# Substitutions in a minibinder against an AIG2-like protein

The target is a gamma-glutamylcyclotransferase AIG2-like domain-containing protein from Paenibacillaceae.

Target sequence: MLDEPPYIRVFIYGSLLPGLSNHHVVAPHLQSIVPGTIAGTLVDFGPYPGLFRTGDLRSAGTVRGCWIEVTRIGLQKMDELEGFAGIEEENDYERVWVRDSNHPKMQGWVYVWRDNRGYPVVRGNYWPDYFAAK

Starting sequence of the 75-residue binder: QSEYDEELTEEEIKEVKEVLEENAEEVRKIYKKYKNGEISDDRFETLIARIFFNALGILKNRPPPLELVKEFAEQ

In silico complex, binder last:
């Protein structure tokens, strides 16, 4: 019987990425990090982006980011940063299951936002490039 | 998806079925919404993945074969 669960795969696309303001939250808990893409739209919330995935993903662009594998503690720290309460109906954001646009066997969780609040759409598809040029 | 079917061991399939049985009411509620067109394919997969993550973790970081879930819910 296994005593320890596997590492948890998450797609990150914003301030958690290497070199950005919140990478330190996940860095101690990382087991792997590789580039990837998923379908969706980035929105500029200021210091960090939001990701929106509609039911009609054929018209959505792609978002560049990274797949990470983290410990359970790492996921808990990410949940705290994102404010995730685990109750879908009461959150403006949630963890959903997603697959890489080019490598469908690469799959895992991503934080998405349900309430747009009219924030600007990110021009381009890679937050670090956009944020650096702001 | 062939990856889900081909890579699960008999023990892993048994574990999937045990989680489905333990969560039967919620699984059947989710499936009813899916079958009625109230939720998308992506939403269905997300909700099932959440049940399995909360129960015993996702087998190799993926949801169970959705055909097993659908067959269970049809009972």
């Amino acid at each position: 019987m296994l005593d320890e669960p596997p590492y948890i795969r998450v797609f990150i696309y914003g301030s958690l990425l290497p070199g950005l303001s919140n990478h330190h939250v996940v860095a101690p808990h990382l087991q792997s990090i590789v580039p990837g893409t998923i379908a969706g739209t980035l929105v500029d919330f200021g210091p960090y982006p939001g990701l929106f995935r509609t039911g009609d993903l054929r018209s959505a662009g792609t978002v560049r980011g990274c797949w990470i594998e983290v410990t359970r503690i790492g996921l808990q720290k990410m949940d705290e940063l994102e404010g995730f309460a685990g109750i879908e109906e009461e959150n403006d954001y949630e963890r959903v299951w997603v697959r890489d646009s080019n490598h469908p066997k690469m799959q895992g969780w991503v934080y998405v936002w349900r309430d747009n609040r009219g924030y600007p759409v990110v021009r381009g598809n890679y937050w670090p490039d956009y944020f650096a040029a702001k | 998806q062939s990856e889900y079917d081909e890579e699960l061991t008999e023990e892993e399939i048994k574990e999937v079925k045990e989680v489905l049985e333990e969560n039967a009411e919620e699984v059947r509620k989710i499936y009813k919404k899916y079958k009625n067109g109230e939720i998308s394919d992506d939403r269905f997969e997300t909700l099932i993945a959440r049940i399995f993550f909360n129960a015993l973790g996702i087998l190799k970081n993926r949801p169970p074969p959705l055909e097993l879930v659908k067959e269970f819910a049809e009972q």

All structures and effects described here come from computation, and none has been measured in an experiment.

## Step 1: E45R and F53Y

What happens when the binder's second helix receives E45R and F53Y? The variant ranks far worse than the starting design, which remains the baseline. Originally, E45 lies against target W97 and forms a salt bridge with target R99, while F53 nestles against target I8, L75 and W109. The variant cannot be placed reliably on the target. Charge repulsion at 45 and a hydroxyl in a nonpolar patch at 53 are both plausible causes.

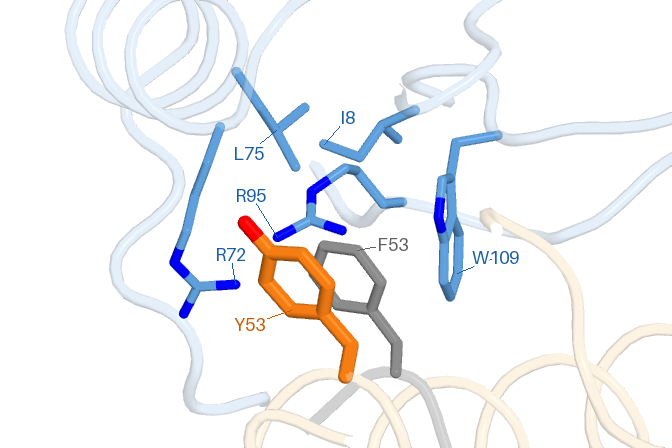
F53Y is shown with target I8, R72, L75, R95 and W109, with the old side chain gray, the new one orange and target residues blue. Dashes in these pictures mark polar contacts in a single prediction; the discussion ignores those that don't recur across predictions.

## Step 2: R43H

How does R43H, in the same helix, fare? Predicted binding is essentially unchanged, and the baseline stays. R43 forms salt bridges with target E88 and E94 but also sits near the positive target R114. Histidine makes no lasting contact, so lost attraction may be offset by relief from repulsion.

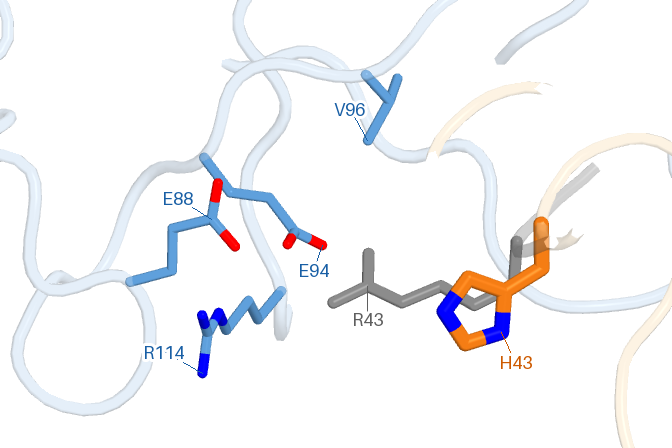
R43H is shown beside target E88, E94, V96 and R114.

## Step 3: T46S

What does T46S do in the second helix? Predicted affinity decreases, so threonine is kept. Both residues touch target V96 and hydrogen-bond to the backbone of target W97, and serine also leans on W97. However, binder R50 loses its salt bridge to target E94 and its contact with target W109. Threonine's methyl group may help hold this neighborhood in position.

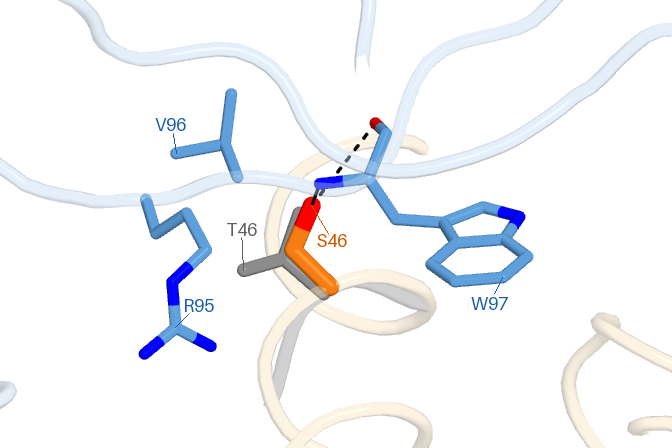
T46S appears with target R95, V96 and W97.

## Step 4: E3Y and A49I

What follows from E3Y in the N-terminal loop and A49I in the second helix? The pair is predicted to be harmless, but is not carried forward. E3 grazes target K105, whereas tyrosine finds no regular partner. Isoleucine rests on target W97 and W109 as alanine does, so its extra bulk reaches no new residue.

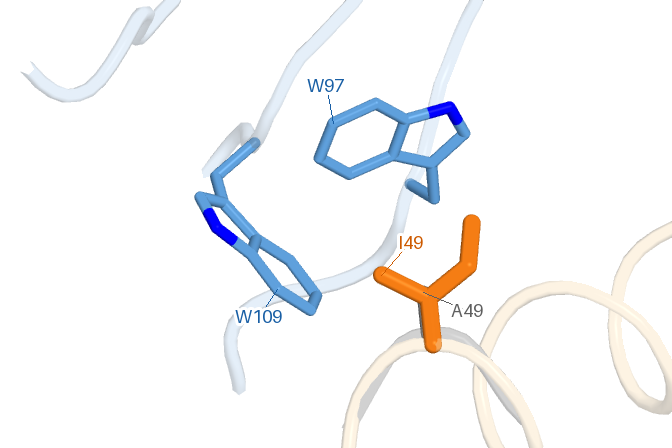
A49I is drawn with target W97 and W109.

## Step 5: T46F

How does the second helix respond to T46F? The modelled interface deteriorates sharply, and the baseline stands. Threonine fits against target V96 and bonds to the target backbone at W97, while the variant has no dependable binding position. Phenylalanine lacks the hydroxyl for that bond and is probably too large for the space.

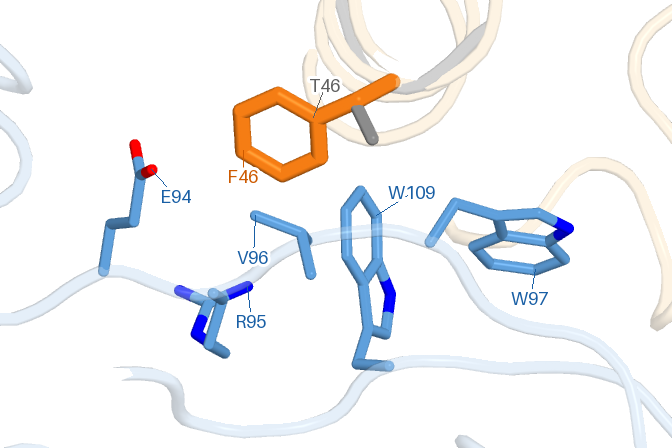
T46F, laid onto the baseline's pose, is shown with target E94, R95, V96, W97 and W109.

## Step 6: E18K and A24L

What do E18K and A24L do in the first helix? The design ranks about the same, and neither is kept. Neither position holds a contact with the target before or after. Binder N61 loses its hydrogen bond to the backbone of target R9, apparently at little cost.

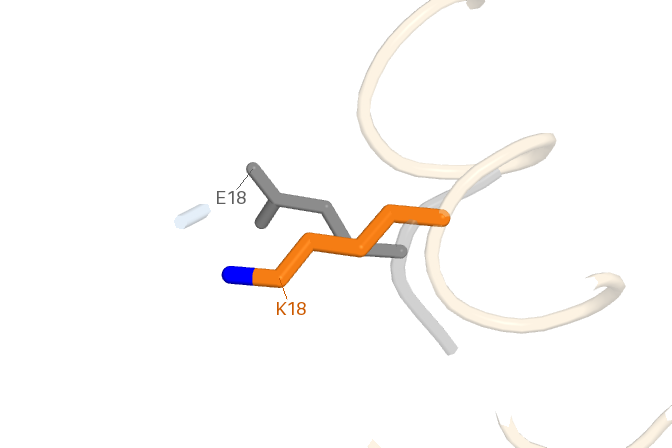
E18K is shown with no target residue near enough to draw.

## Step 7: Q1M

What is the effect of Q1M at the binder's N-terminus? Predicted affinity holds level, so the baseline is retained. Neither glutamine nor methionine settles against the target, which fits the lack of an effect.

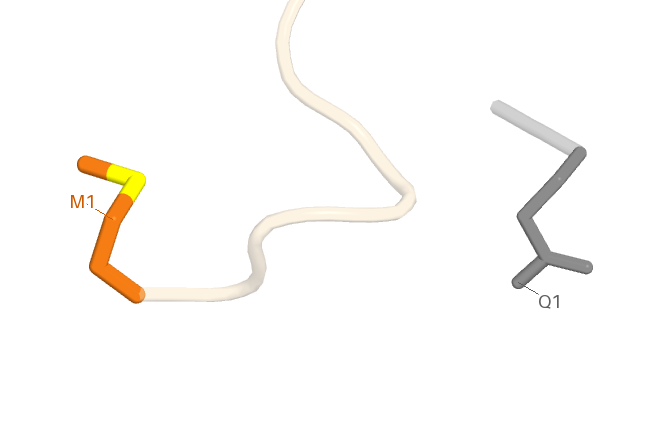
Q1M is shown with the old binder laid onto the new pose and no target residue nearby.

## Step 8: E45D and F53R

How do E45D and F53R fare in the second helix? Predicted binding is greatly reduced, and both are dropped. No trustworthy complex emerges from which to read new contacts. Aspartate keeps the charge but may be too short to meet target R99 and W97 as glutamate does. Arginine would bring a charge to the hydrophobic patch of target I8, L75 and W109. Either or both could be responsible.

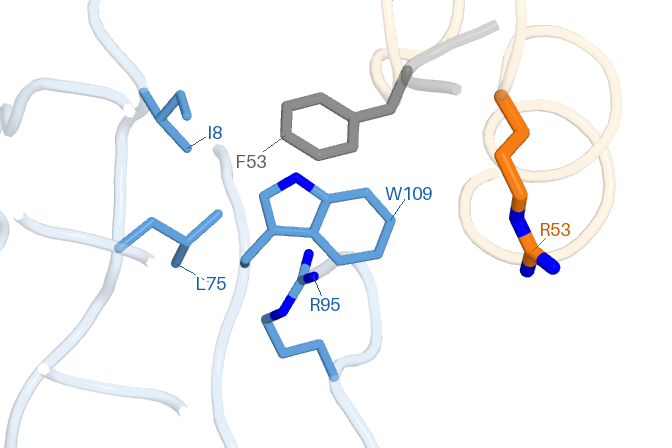
F53R is drawn with target I8, L75, R95 and W109.

## Step 9: D5Y and P63D

What comes of D5Y in the N-terminal loop and P63D in the loop after the second helix? The modelled interface improves, and this variant becomes the baseline. D5 has no regular partner, while Y5 just brushes target K105. P63 lies on target W97, whereas D63 forms a salt bridge with target R99 and a hydrogen bond with target Q107. Binder P64 takes over the contact with W97.

The loop thus gains polar contacts while still covering the tryptophan. That is a plausible source of the gain, although the substitutions are not tested separately.

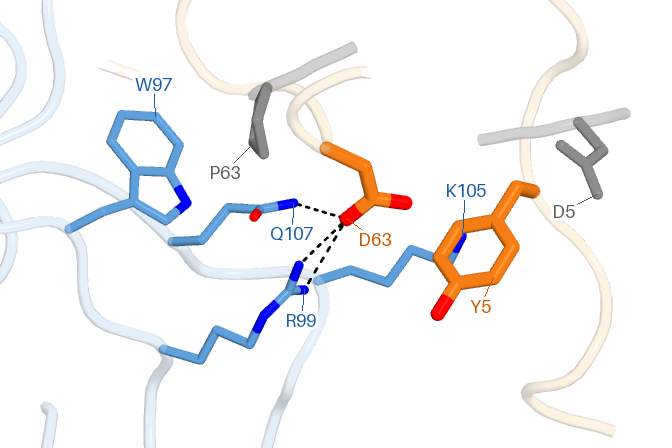
P63D and D5Y appear with target W97, R99, K105 and Q107.

## Step 10: L59I

What does L59I do near the end of the second helix? It leaves predicted binding about the same, and the baseline keeps leucine. L59 has no persistent target contact and isoleucine only skims target W97, seemingly too lightly to matter.

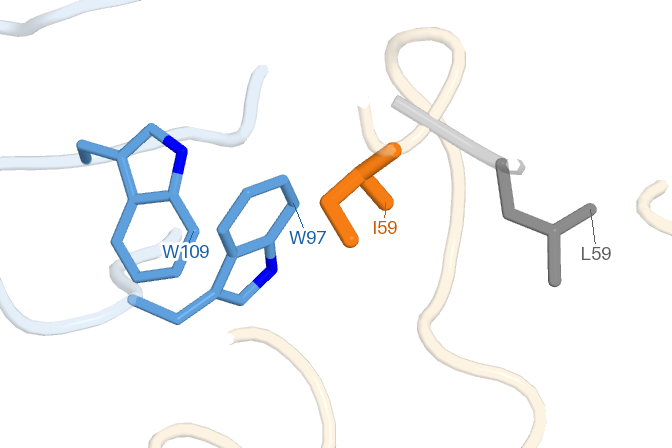
L59I is shown near target W97 and W109.

## Step 11: D42W and R62W

What happens with D42W in the second helix and R62W in the following loop? Together they are predicted to be harmful, and neither is adopted. Position 42 trades its salt bridge with target R53 for packing against target T54, G55, L57 and V96, plus a hydrogen bond to the T54 backbone. Position 62 loses its faint contact with target W97 and Q107.

Elsewhere, binder E3 pairs with target K105, and binder L59 and D63 settle against target W97 and Q107, respectively. Binder N61, however, loses its bonds to the backbone of target Y7 and R9, along with its packing against R9. The lost interactions may outweigh the added ones.

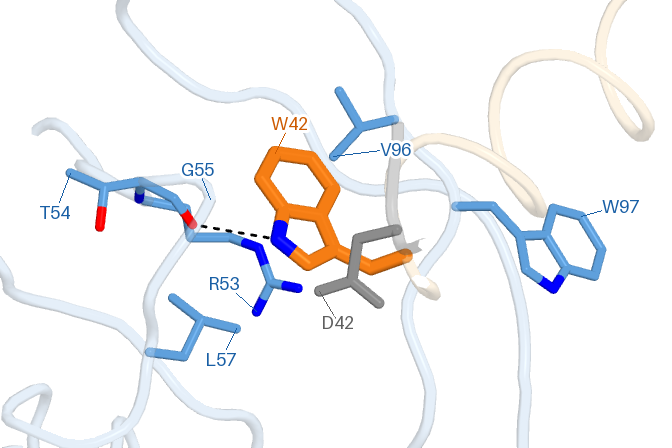
D42W is drawn with target R53, T54, G55, L57, V96 and W97.

## Step 12: D42N and E45R

How does the design rank with D42N and E45R in the second helix? It ranks far worse, leaving the baseline in place. D42 and E45 pair with target R53 and R99, respectively, and the variant has no reliable docked position. Neutralizing one acid and reversing the other's charge probably suits these arginines poorly. Since E45R is again not tested alone, its share is uncertain.

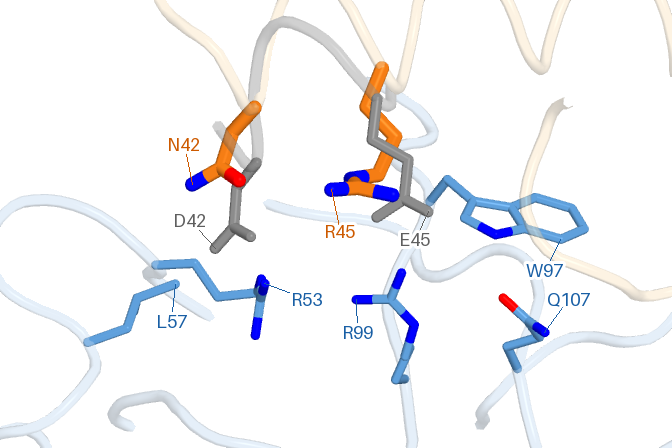
D42N and E45R appear with target R53, L57, W97, R99 and Q107.

## Step 13: R62L

What does the loop substitution R62L do alone? Predicted affinity increases, and L62 joins the baseline. Arginine only grazes target W97 and Q107, and leucine holds no contact, so the benefit looks indirect. Binder D63 switches its salt bridge from target R99 to target R9 and packs against target Q107, while binder N61 lets go of R9. Removing a positive charge near the target's arginines may let the loop settle more favorably.

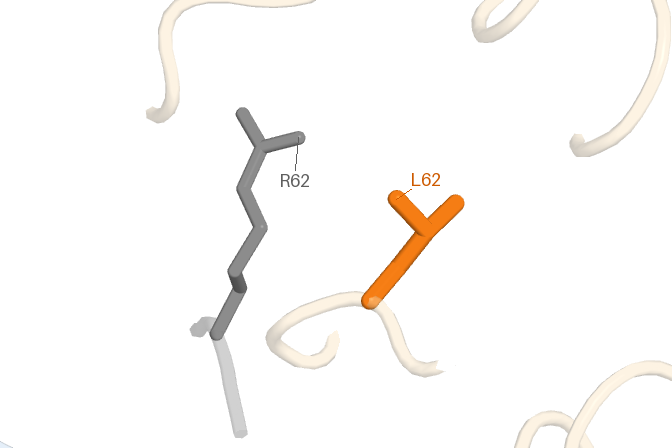
R62L is shown with the old binder laid onto the new pose and no target residue close enough to draw.

## Step 14: N23K

How does N23K in the first helix fare? Predicted binding is severely reduced, so asparagine stays. N23 has no stable contact with the target, yet the variant cannot be positioned with confidence. The contacts do not explain this result.

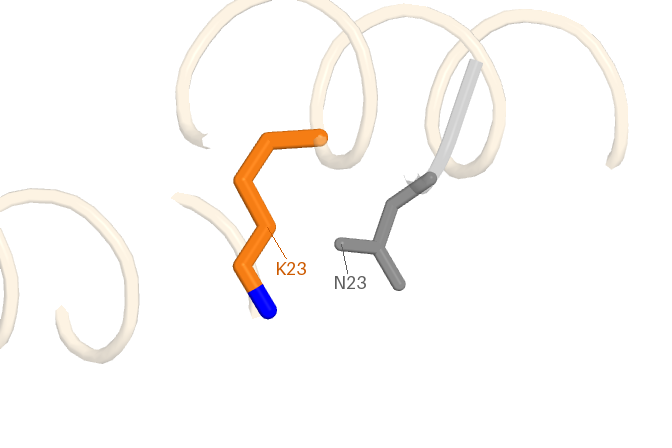
N23K is laid onto the baseline's pose, with no target residue in range.

## Step 15: N23K and D42S

What if N23K is combined with D42S in the second helix? The pair ranks far worse than the baseline and is discarded. No convincing complex forms in the model. Serine cannot make the salt bridge that D42 has with target R53, but N23K alone already causes a large drop, so the cost of D42S is unknown.

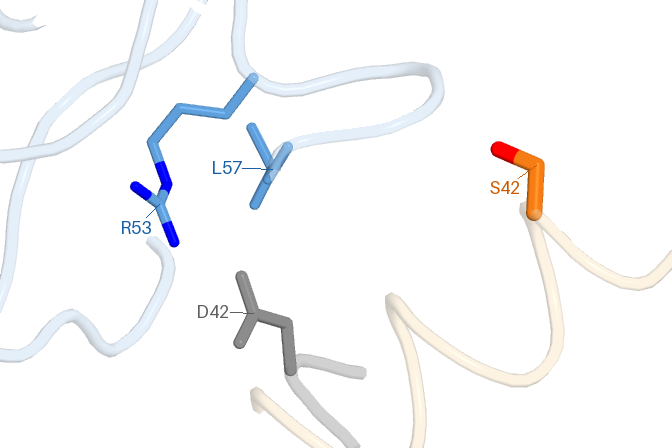
D42S, laid onto the baseline's pose, appears with target R53 and L57.

## Step 16: N61I and D63Q

What do N61I and D63Q do in the loop after the second helix? The modelled interface deteriorates, and the baseline is kept. N61 hydrogen-bonds to the backbone of target Y7, whereas isoleucine finds no partner. Q63 preserves the hydrogen bond and packing with target Q107 but lacks the charge for the salt bridge to target R9. Either polar loss could account for the decline.

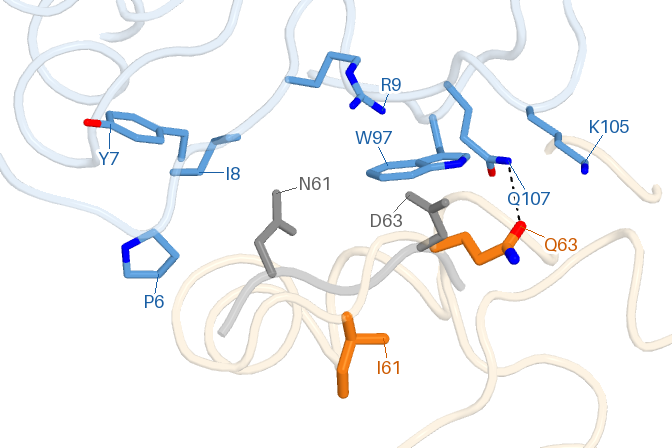
D63Q and N61I are drawn with target P6, Y7, I8, R9, W97, K105 and Q107.

## Step 17: I51L and L59I

What results from I51L and L59I in the second helix? The pair is predicted to be helpful, and both enter the baseline. Position 51 has no steady partner on the target and position 59 lightly touches target P6, both before and after, so the contacts offer no explanation. The neutral result for L59I in step 10 hints at I51L or the combination, but that comparison has a different baseline.

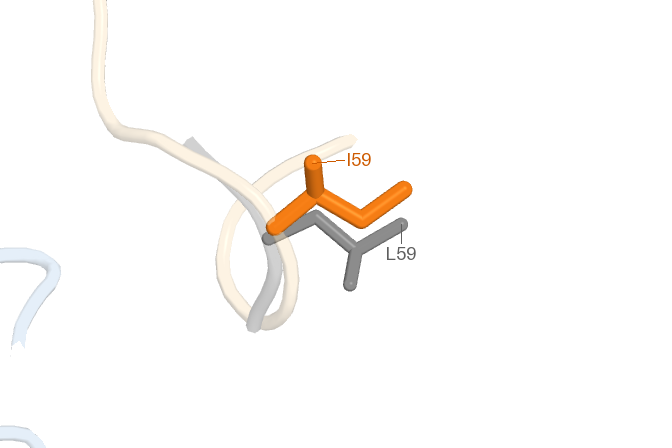
L59I is shown with no target residue close enough to include.

## Step 18: A49V

What is the effect of A49V in the second helix? Predicted affinity decreases steeply, and alanine is retained. Valine still contacts target W97 and W109, but the binder shifts. The backbone of binder G57 gains a hydrogen bond to target R72, while binder D63 gains a salt bridge with target R99 and stops packing against target Q107.

Size or branching alone cannot be the reason, because the larger, similarly branched isoleucine is tolerated alongside E3Y in step 4. The fit here may depend on the rest of the binder, which has since changed.

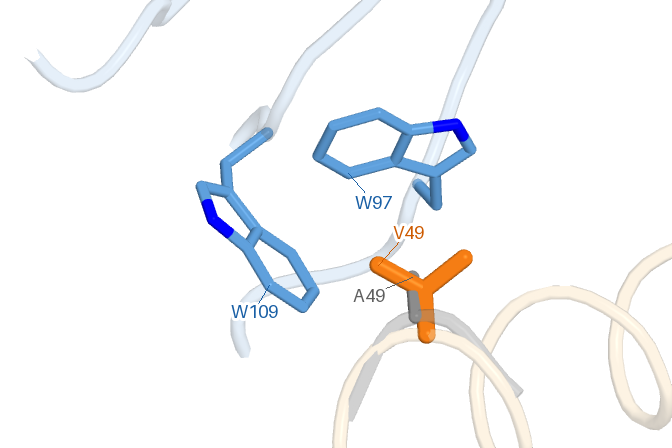
A49V is drawn with target W97 and W109.

## What this target wants from a binder

The best design comes from step 17 and carries D5Y, I51L, L59I, R62L and P63D. It ranks far better than the start, and its interface is predicted with confidence.

Final sequence: QSEYYEELTEEEIKEVKEVLEENAEEVRKIYKKYKNGEISDDRFETLIARLFFNALGIIKNLDPPLELVKEFAEQ

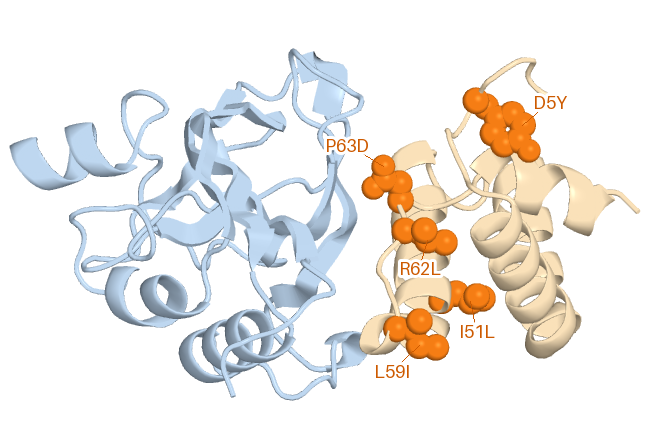
The final complex is shown with the target pale blue, the binder pale orange and the side chains that differ from the start as orange spheres.

The predictions favor a helix laid across the target strands bearing V96, W97 and W109. On the binder, they favor threonine at 46, bonded to the target backbone, over serine or phenylalanine. Alanine is the safest choice at 49. Phenylalanine at 53 suits the patch of target I8, L75 and W109, and binder D42 and E45 complement target R53 and R99, though these positions are changed only in paired substitutions. Binder R50, never varied, links target E94, R95 and W109, while binder R43 appears replaceable.

In the following loop, the predictions favor a hydrogen-bonding asparagine at 61, leucine over arginine at 62, and aspartate at 63 beside target Q107, with P64 covering target W97. The salt bridges of D63 vary between models and are absent from the final one, so they are a less certain guide.

The predictions argue against a positive charge at 45, a polar or charged group at 53, and lysine at 23, even though that position has no steady target contact. They also caution against trading established polar contacts for extra bulk.